# Designing a minibinder against a DUF2188 domain-containing protein

The target is a DUF2188 domain-containing protein from Actinomycetes.

Target sequence: MATSVTHEVWIELCSGGRAFVGQEIATRAEASAIANTWIRIARDEPDGMHETMTGSGIVVRGSAIVAVRVQKEVPRRPLAPPRDGSWL

Starting binder sequence: SLALYSIPREAVNDALEAVEERARLYRRQGRERAARAVFRAALDVLREMGLHSYAREFEERYGRLIPPKGRPPEPQRRMARFLRWLLRKAMRRR

All structures and outcomes here are computed predictions, not experimental measurements.

## Trial 1: A18N

Is predicted binding to the target lower or higher after the binder mutation A18N? Much lower. In the starting design, which serves as the baseline, Ala18 in helix 1 nestles against the target's Ala29 and Glu30. With asparagine there, the binder has no reliable predicted placement. The larger, polar side chain probably does not fit a space suited to a methyl group, and the mutation is dropped.

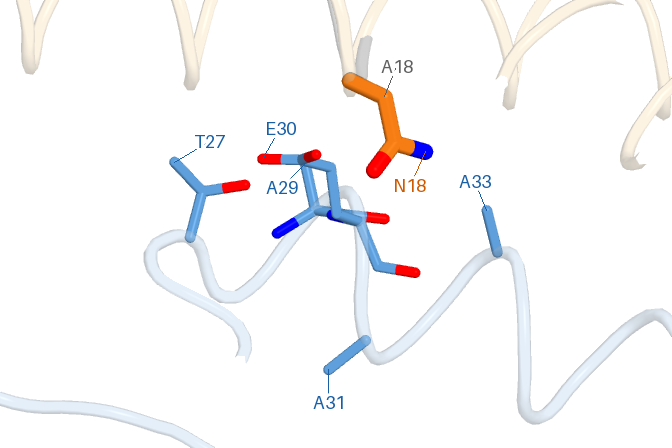
A18N is laid onto the baseline pose, with the old side chain in gray, the new one in orange, and target residues including Ala29, Glu30 and Ala33 in blue. These views use one predicted model apiece and draw its polar contacts as dashes; only those that persist from model to model count as bonds in the text.

## Trial 2: F82K

Is F82K likely to make the binder stickier toward the target? No, it is predicted to be far less sticky. Phe82, in binder helix 4, rests on the target's Glu30 and Ile34, whereas the lysine variant finds no convincing docked position. Although lysine could in principle pair with Glu30, a broad nonpolar surface next to Ile34 seems to matter more. The baseline keeps Phe82.

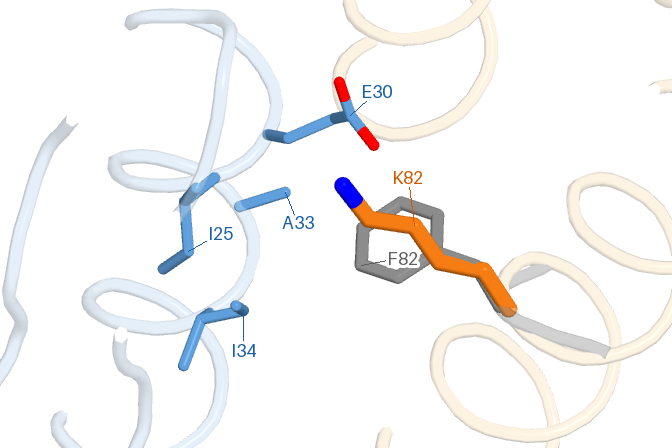
F82K is overlaid on the baseline pose beside target Ile25, Glu30, Ala33 and Ile34.

## Trial 3: F82V

What happens to predicted binding if we go with F82V? It gets weaker, so the baseline stands. Valine keeps the position hydrophobic, yet the modelled complex becomes uncertain. Its short, branched side chain probably cannot span the target's Glu30 and Ile34 as the phenyl ring does.

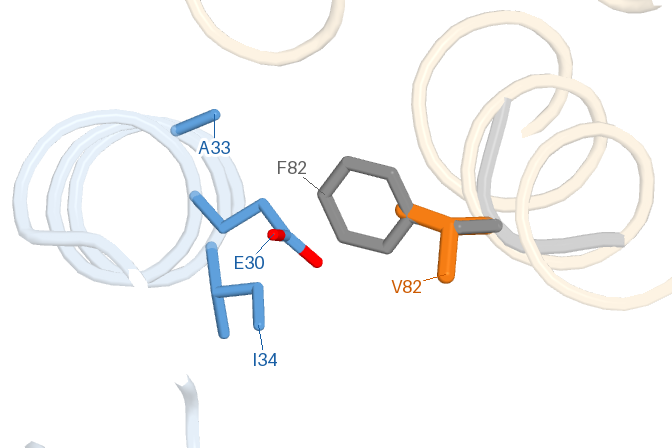
F82V is shown with target Glu30, Ala33 and Ile34.

## Trial 4: K89R

Is computed binding lower or higher after K89R? Far lower. Lys89 in binder helix 4 lies against the target's Thr37 and His50 and donates a hydrogen bond to the histidine. Arginine preserves the positive charge, but no dependable arrangement emerges for this variant. Its wide, flat guanidinium group may not suit the geometry that accommodates lysine's compact amine. Lysine stays.

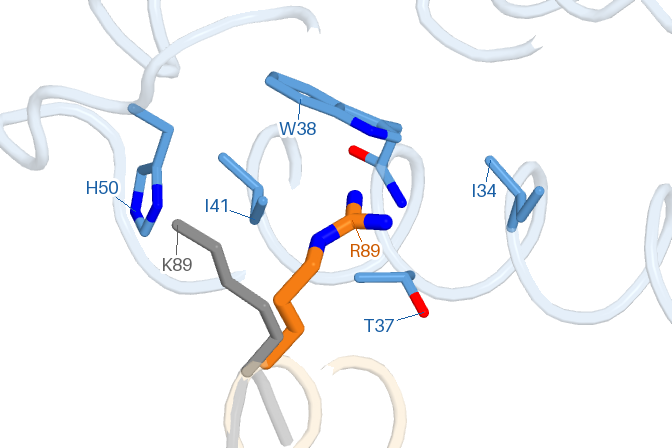
K89R is superimposed on the baseline pose among target residues including Thr37, Trp38 and His50.

## Trial 5: F82Y

Is F82Y expected to make the binder stickier? No, the prediction is a large loss, and the mutation is discarded. Tyrosine adds only a hydroxyl to the binder ring that covers target Glu30 and Ile34, yet the binder can no longer be placed with confidence. The hydroxyl may crowd the site or become buried without a hydrogen-bond partner.

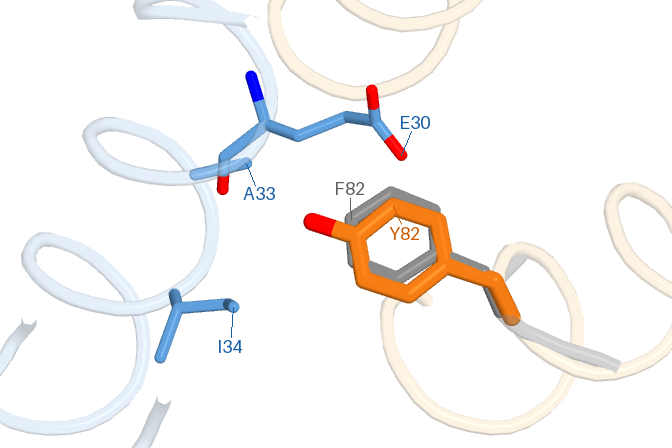
F82Y is laid onto the baseline pose next to target Glu30, Ala33 and Ile34.

## Trial 6: L25R

What happens to modelled binding with L25R? It gets much weaker. Leu25 in binder helix 1 leans on the target's Thr27, while the arginine variant is too uncertainly positioned for contacts to be assigned. A long, charged side chain is plausibly a poor substitute for leucine's nonpolar contact with the threonine. The baseline is unchanged.

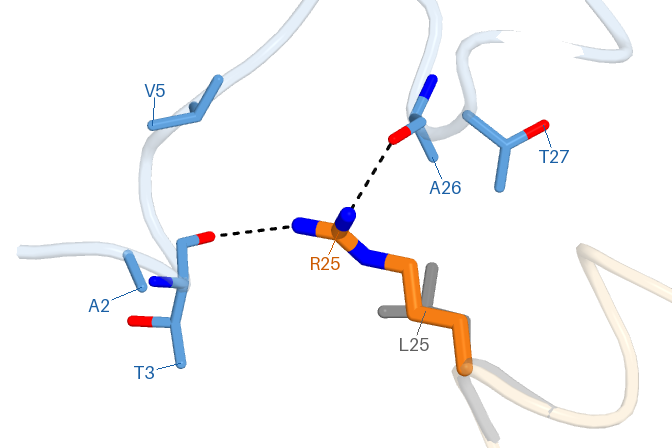
L25R appears with target residues including Val5, Ala26 and Thr27.

## Trial 7: R22P

Is predicted binding lower or higher after R22P? Much lower, so arginine is retained. Arg22 in binder helix 1 forms a salt bridge with the target's Glu30, and the proline variant yields no trustworthy complex. Proline removes the charge and also lacks the backbone NH needed for helical hydrogen bonding. Either effect could account for the loss.

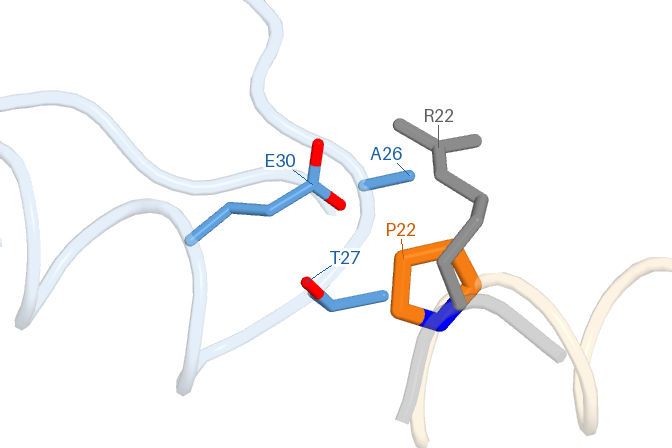
R22P is overlaid on the baseline pose near target Ala26, Thr27 and Glu30.

## Trial 8: R78E

Is R78E likely to make the binder stickier toward the target? Yes, it is predicted to be stickier, and R78E enters the baseline. Neither arginine nor glutamate at this helix 4 position touches the target consistently, so contacts do not explain the gain. One possibility is that glutamate eases charge repulsion in an arginine-rich stretch of the binder.

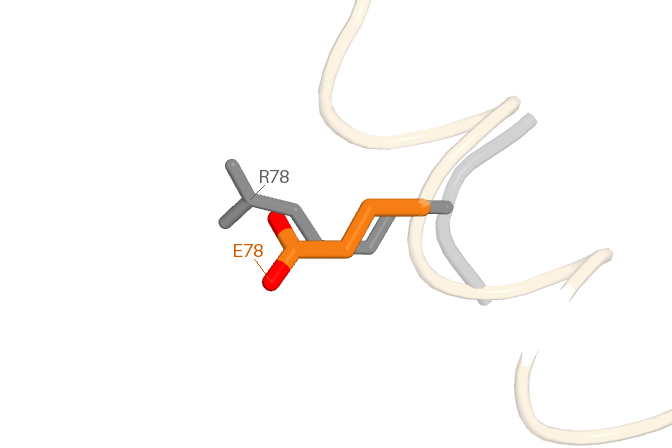
R78E is shown with no target residue close enough to draw.

## Trial 9: L25I

What happens to computed binding if we go with L25I? It falls sharply relative to the new baseline, and leucine stays. Binder Leu25 contacts target Thr27, but with isoleucine the docking becomes unreliable. The two side chains are equal in size and both hydrophobic, which suggests that shape matters: isoleucine branches closer to the backbone and is less comfortable in a helix.

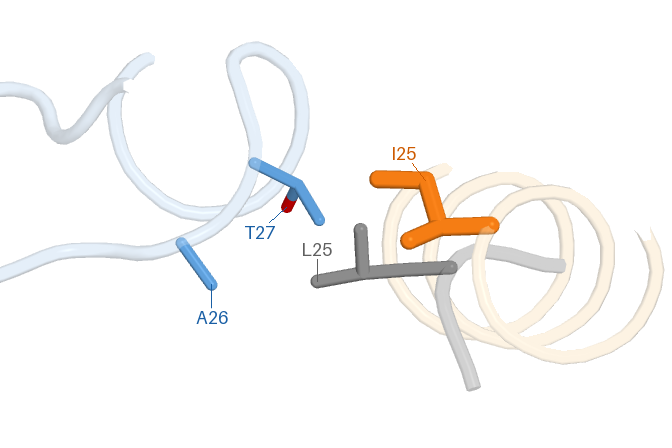
L25I is shown beside target Ala26 and Thr27.

## Trial 10: N13Q

Is modelled binding lower or higher after N13Q? Higher, and N13Q joins R78E in the baseline. Position 13 in binder helix 1 makes no lasting contact with the target before or after the mutation. Elsewhere, the binder's Arg92 gains a salt bridge to target Glu45. That pairing may contribute, as may glutamine's greater preference for helices, but any such effect is indirect.

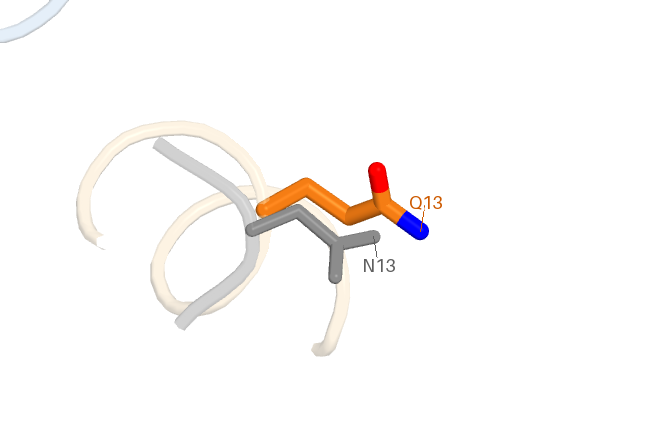
N13Q is pictured with no target residue within drawing range.

## Trial 11: L25I

Is L25I likely to make the binder stickier now that the baseline includes N13Q? No, it is again predicted to be far less sticky and is dropped. This time binder Ile25 does sit against target Thr27, just as leucine does, so the contacts alone do not explain the loss. Touching the same residue may conceal a poorer fit or a less stable helix.

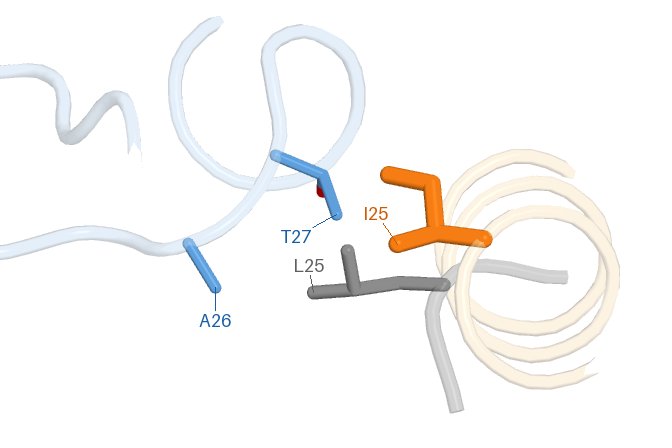
L25I appears on the updated baseline with target Ala26 and Thr27.

## Trial 12: P73S

What happens to predicted binding with P73S? It gets weaker, so proline remains. Position 73 lies in a binder loop, and neither residue engages the target steadily, leaving no direct explanation at the interface. Proline restricts backbone motion, so serine might loosen the loop that leads into helix 4.

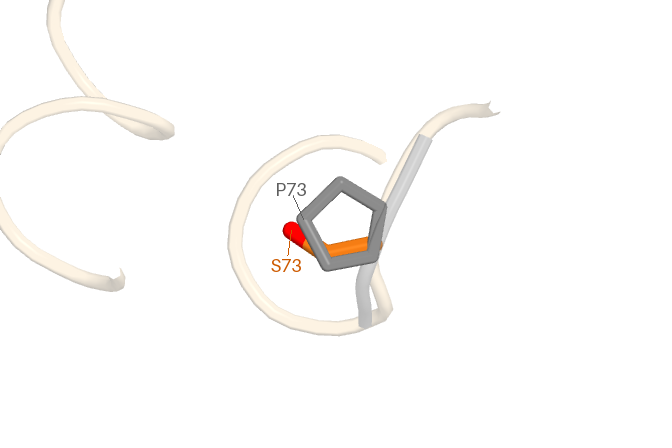
P73S is shown without target residues, none being near enough to include.

## Trial 13: D14S

Is computed binding lower or higher after D14S? Far lower, and the baseline keeps aspartate. Asp14 in binder helix 1 touches the target's Ala33, hydrogen-bonds to its Asn36 and forms a salt bridge with its Arg40. The shorter, neutral serine maintains none of these interactions. Binder Arg22 and Leu25 pick up contact with target Ala26, and binder Lys89 gains a backbone hydrogen bond with target Arg40, but these apparently cannot replace the charged anchor.

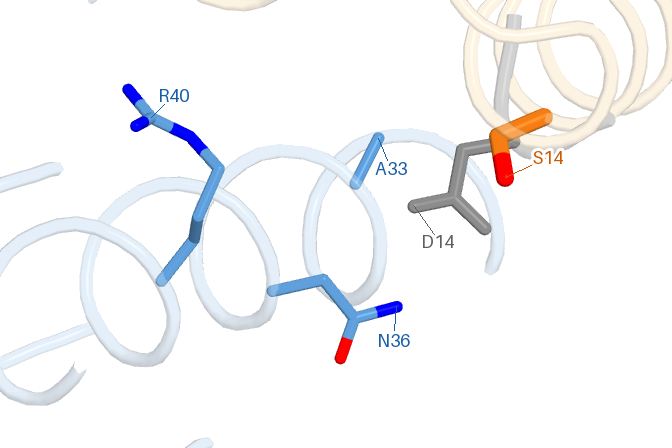
D14S is shown with target Ala33, Asn36 and Arg40.

## Trial 14: L4D

Is L4D expected to make the binder stickier? Yes, predicted binding improves, and L4D is carried forward with N13Q and R78E. Position 4, in a loop near the binder's N-terminus, has no persistent target contact with either side chain. Binder Glu21 even loses its hydrogen bond to the backbone of target Ala29, so the contacts leave the gain unexplained. Aspartate may simply suit this loop better than a hydrophobic leucine.

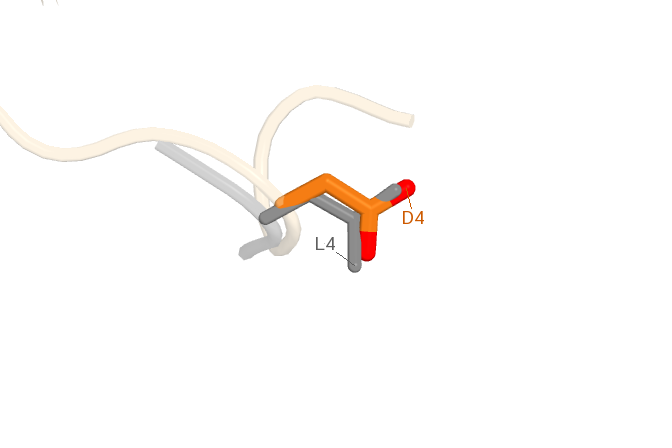
L4D is pictured with no target residue near enough to appear.

## Trial 15: E17F

What happens to modelled binding if we go with E17F? Nothing really; it is roughly unchanged, and the mutation is not adopted. Glu17 in binder helix 1 only grazes the target's Ala29, whereas phenylalanine settles against it. Meanwhile, binder Glu21 loses its hydrogen bond to the backbone of target Arg28. The added nonpolar contact and the lost polar one may offset each other.

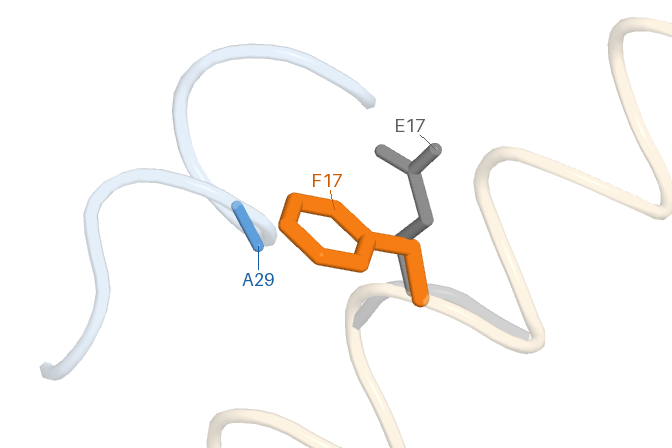
E17F is shown next to target Ala29.

## Trial 16: E21P

Is predicted binding lower or higher after E21P? Lower, so glutamate stays. Glu21 in binder helix 1 lies across the target's Thr27 and Ala29 and hydrogen-bonds to the backbone of Arg28 between them. Proline preserves the packing, and binder Asp14 gains close contact with target Asn36, but the hydrogen bond to Arg28 disappears. That loss, strain in the helix, or both are the likely cause.

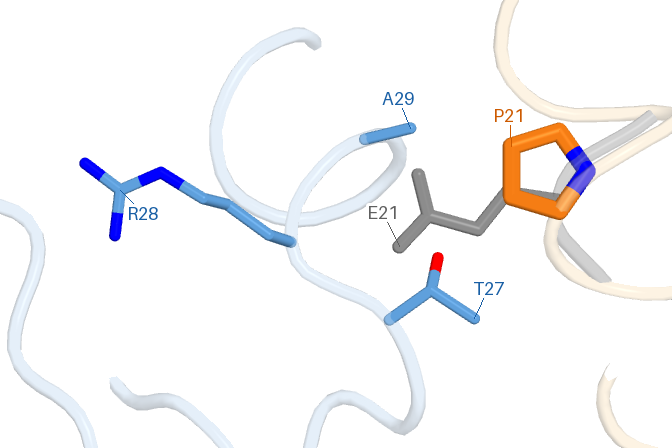
E21P appears with target Thr27, Arg28 and Ala29.

## Trial 17: F82V

Is F82V likely to make the current baseline stickier? No, it is again predicted to be less sticky and is set aside. Binder Val82 gives up phenylalanine's contacts with target Glu30 and Ile34 and meets target Met53 instead. The binder's Trp85 gains contact with target Trp38 and Thr52, plus a hydrogen bond to the backbone of target Glu51. This suggests that helix 4 shifts around the smaller residue without recovering what the ring provides.

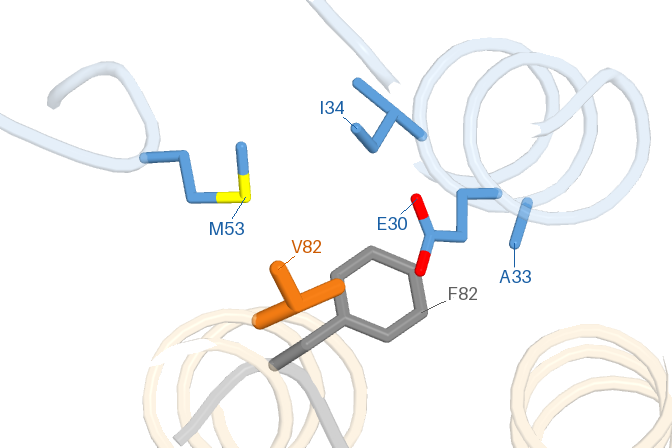
F82V is shown with target Glu30, Ala33, Ile34 and Met53.

## The final design

The best design overall carries L4D, N13Q and R78E. It is predicted to bind far better than the starting design, and its interface is modelled with confidence.

Final binder sequence: SLADYSIPREAVQDALEAVEERARLYRRQGRERAARAVFRAALDVLREMGLHSYAREFEERYGRLIPPKGRPPEPQREMARFLRWLLRKAMRRR

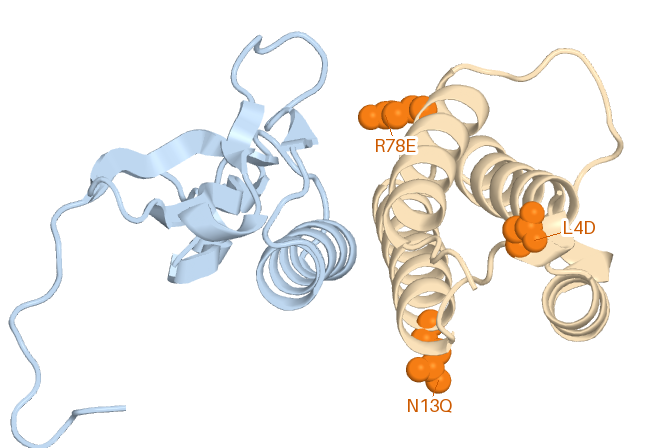
The whole final complex shows the target in pale blue and the binder in pale orange, with the side chains from L4D, N13Q and R78E as orange spheres.

## What this target wants from a binder

The predictions favor a binder that sets helices 1 and 4 against the target's helical face from Ala29 to Arg40. In binder helix 1, they favor aspartate at 14 for target Asn36 and Arg40, a small alanine at 18 against target Ala29 and Glu30, and glutamate at 21 for the backbone of target Arg28. Binder Arg22 complements the charge of target Glu30 and, along with binder Leu25, covers target Thr27.

In binder helix 4, they favor phenylalanine at 82 over target Glu30 and Ile34, and lysine at 89 for target Thr37 and His50. The binder's hydrophobic Trp85 rests on target Ile34 and Thr37, and its Leu86 on target Ala33. Just beyond the helix, binder Arg92 forms salt bridges with target Asp44 and Glu45, despite lying near the like charge of target Arg40. Positions 85, 86 and 92 are untested, so their importance is inferred from contacts alone.

The predictions disfavor proline at binder positions 21 and 22, a larger polar residue at 18, and loss of the carboxylate at 14. Even conservative interface mutations such as L25I, F82Y and K89R fare poorly. The computed gains all come from positions without steady target contact, which favors preserving the contact side chains and refining the binder around them.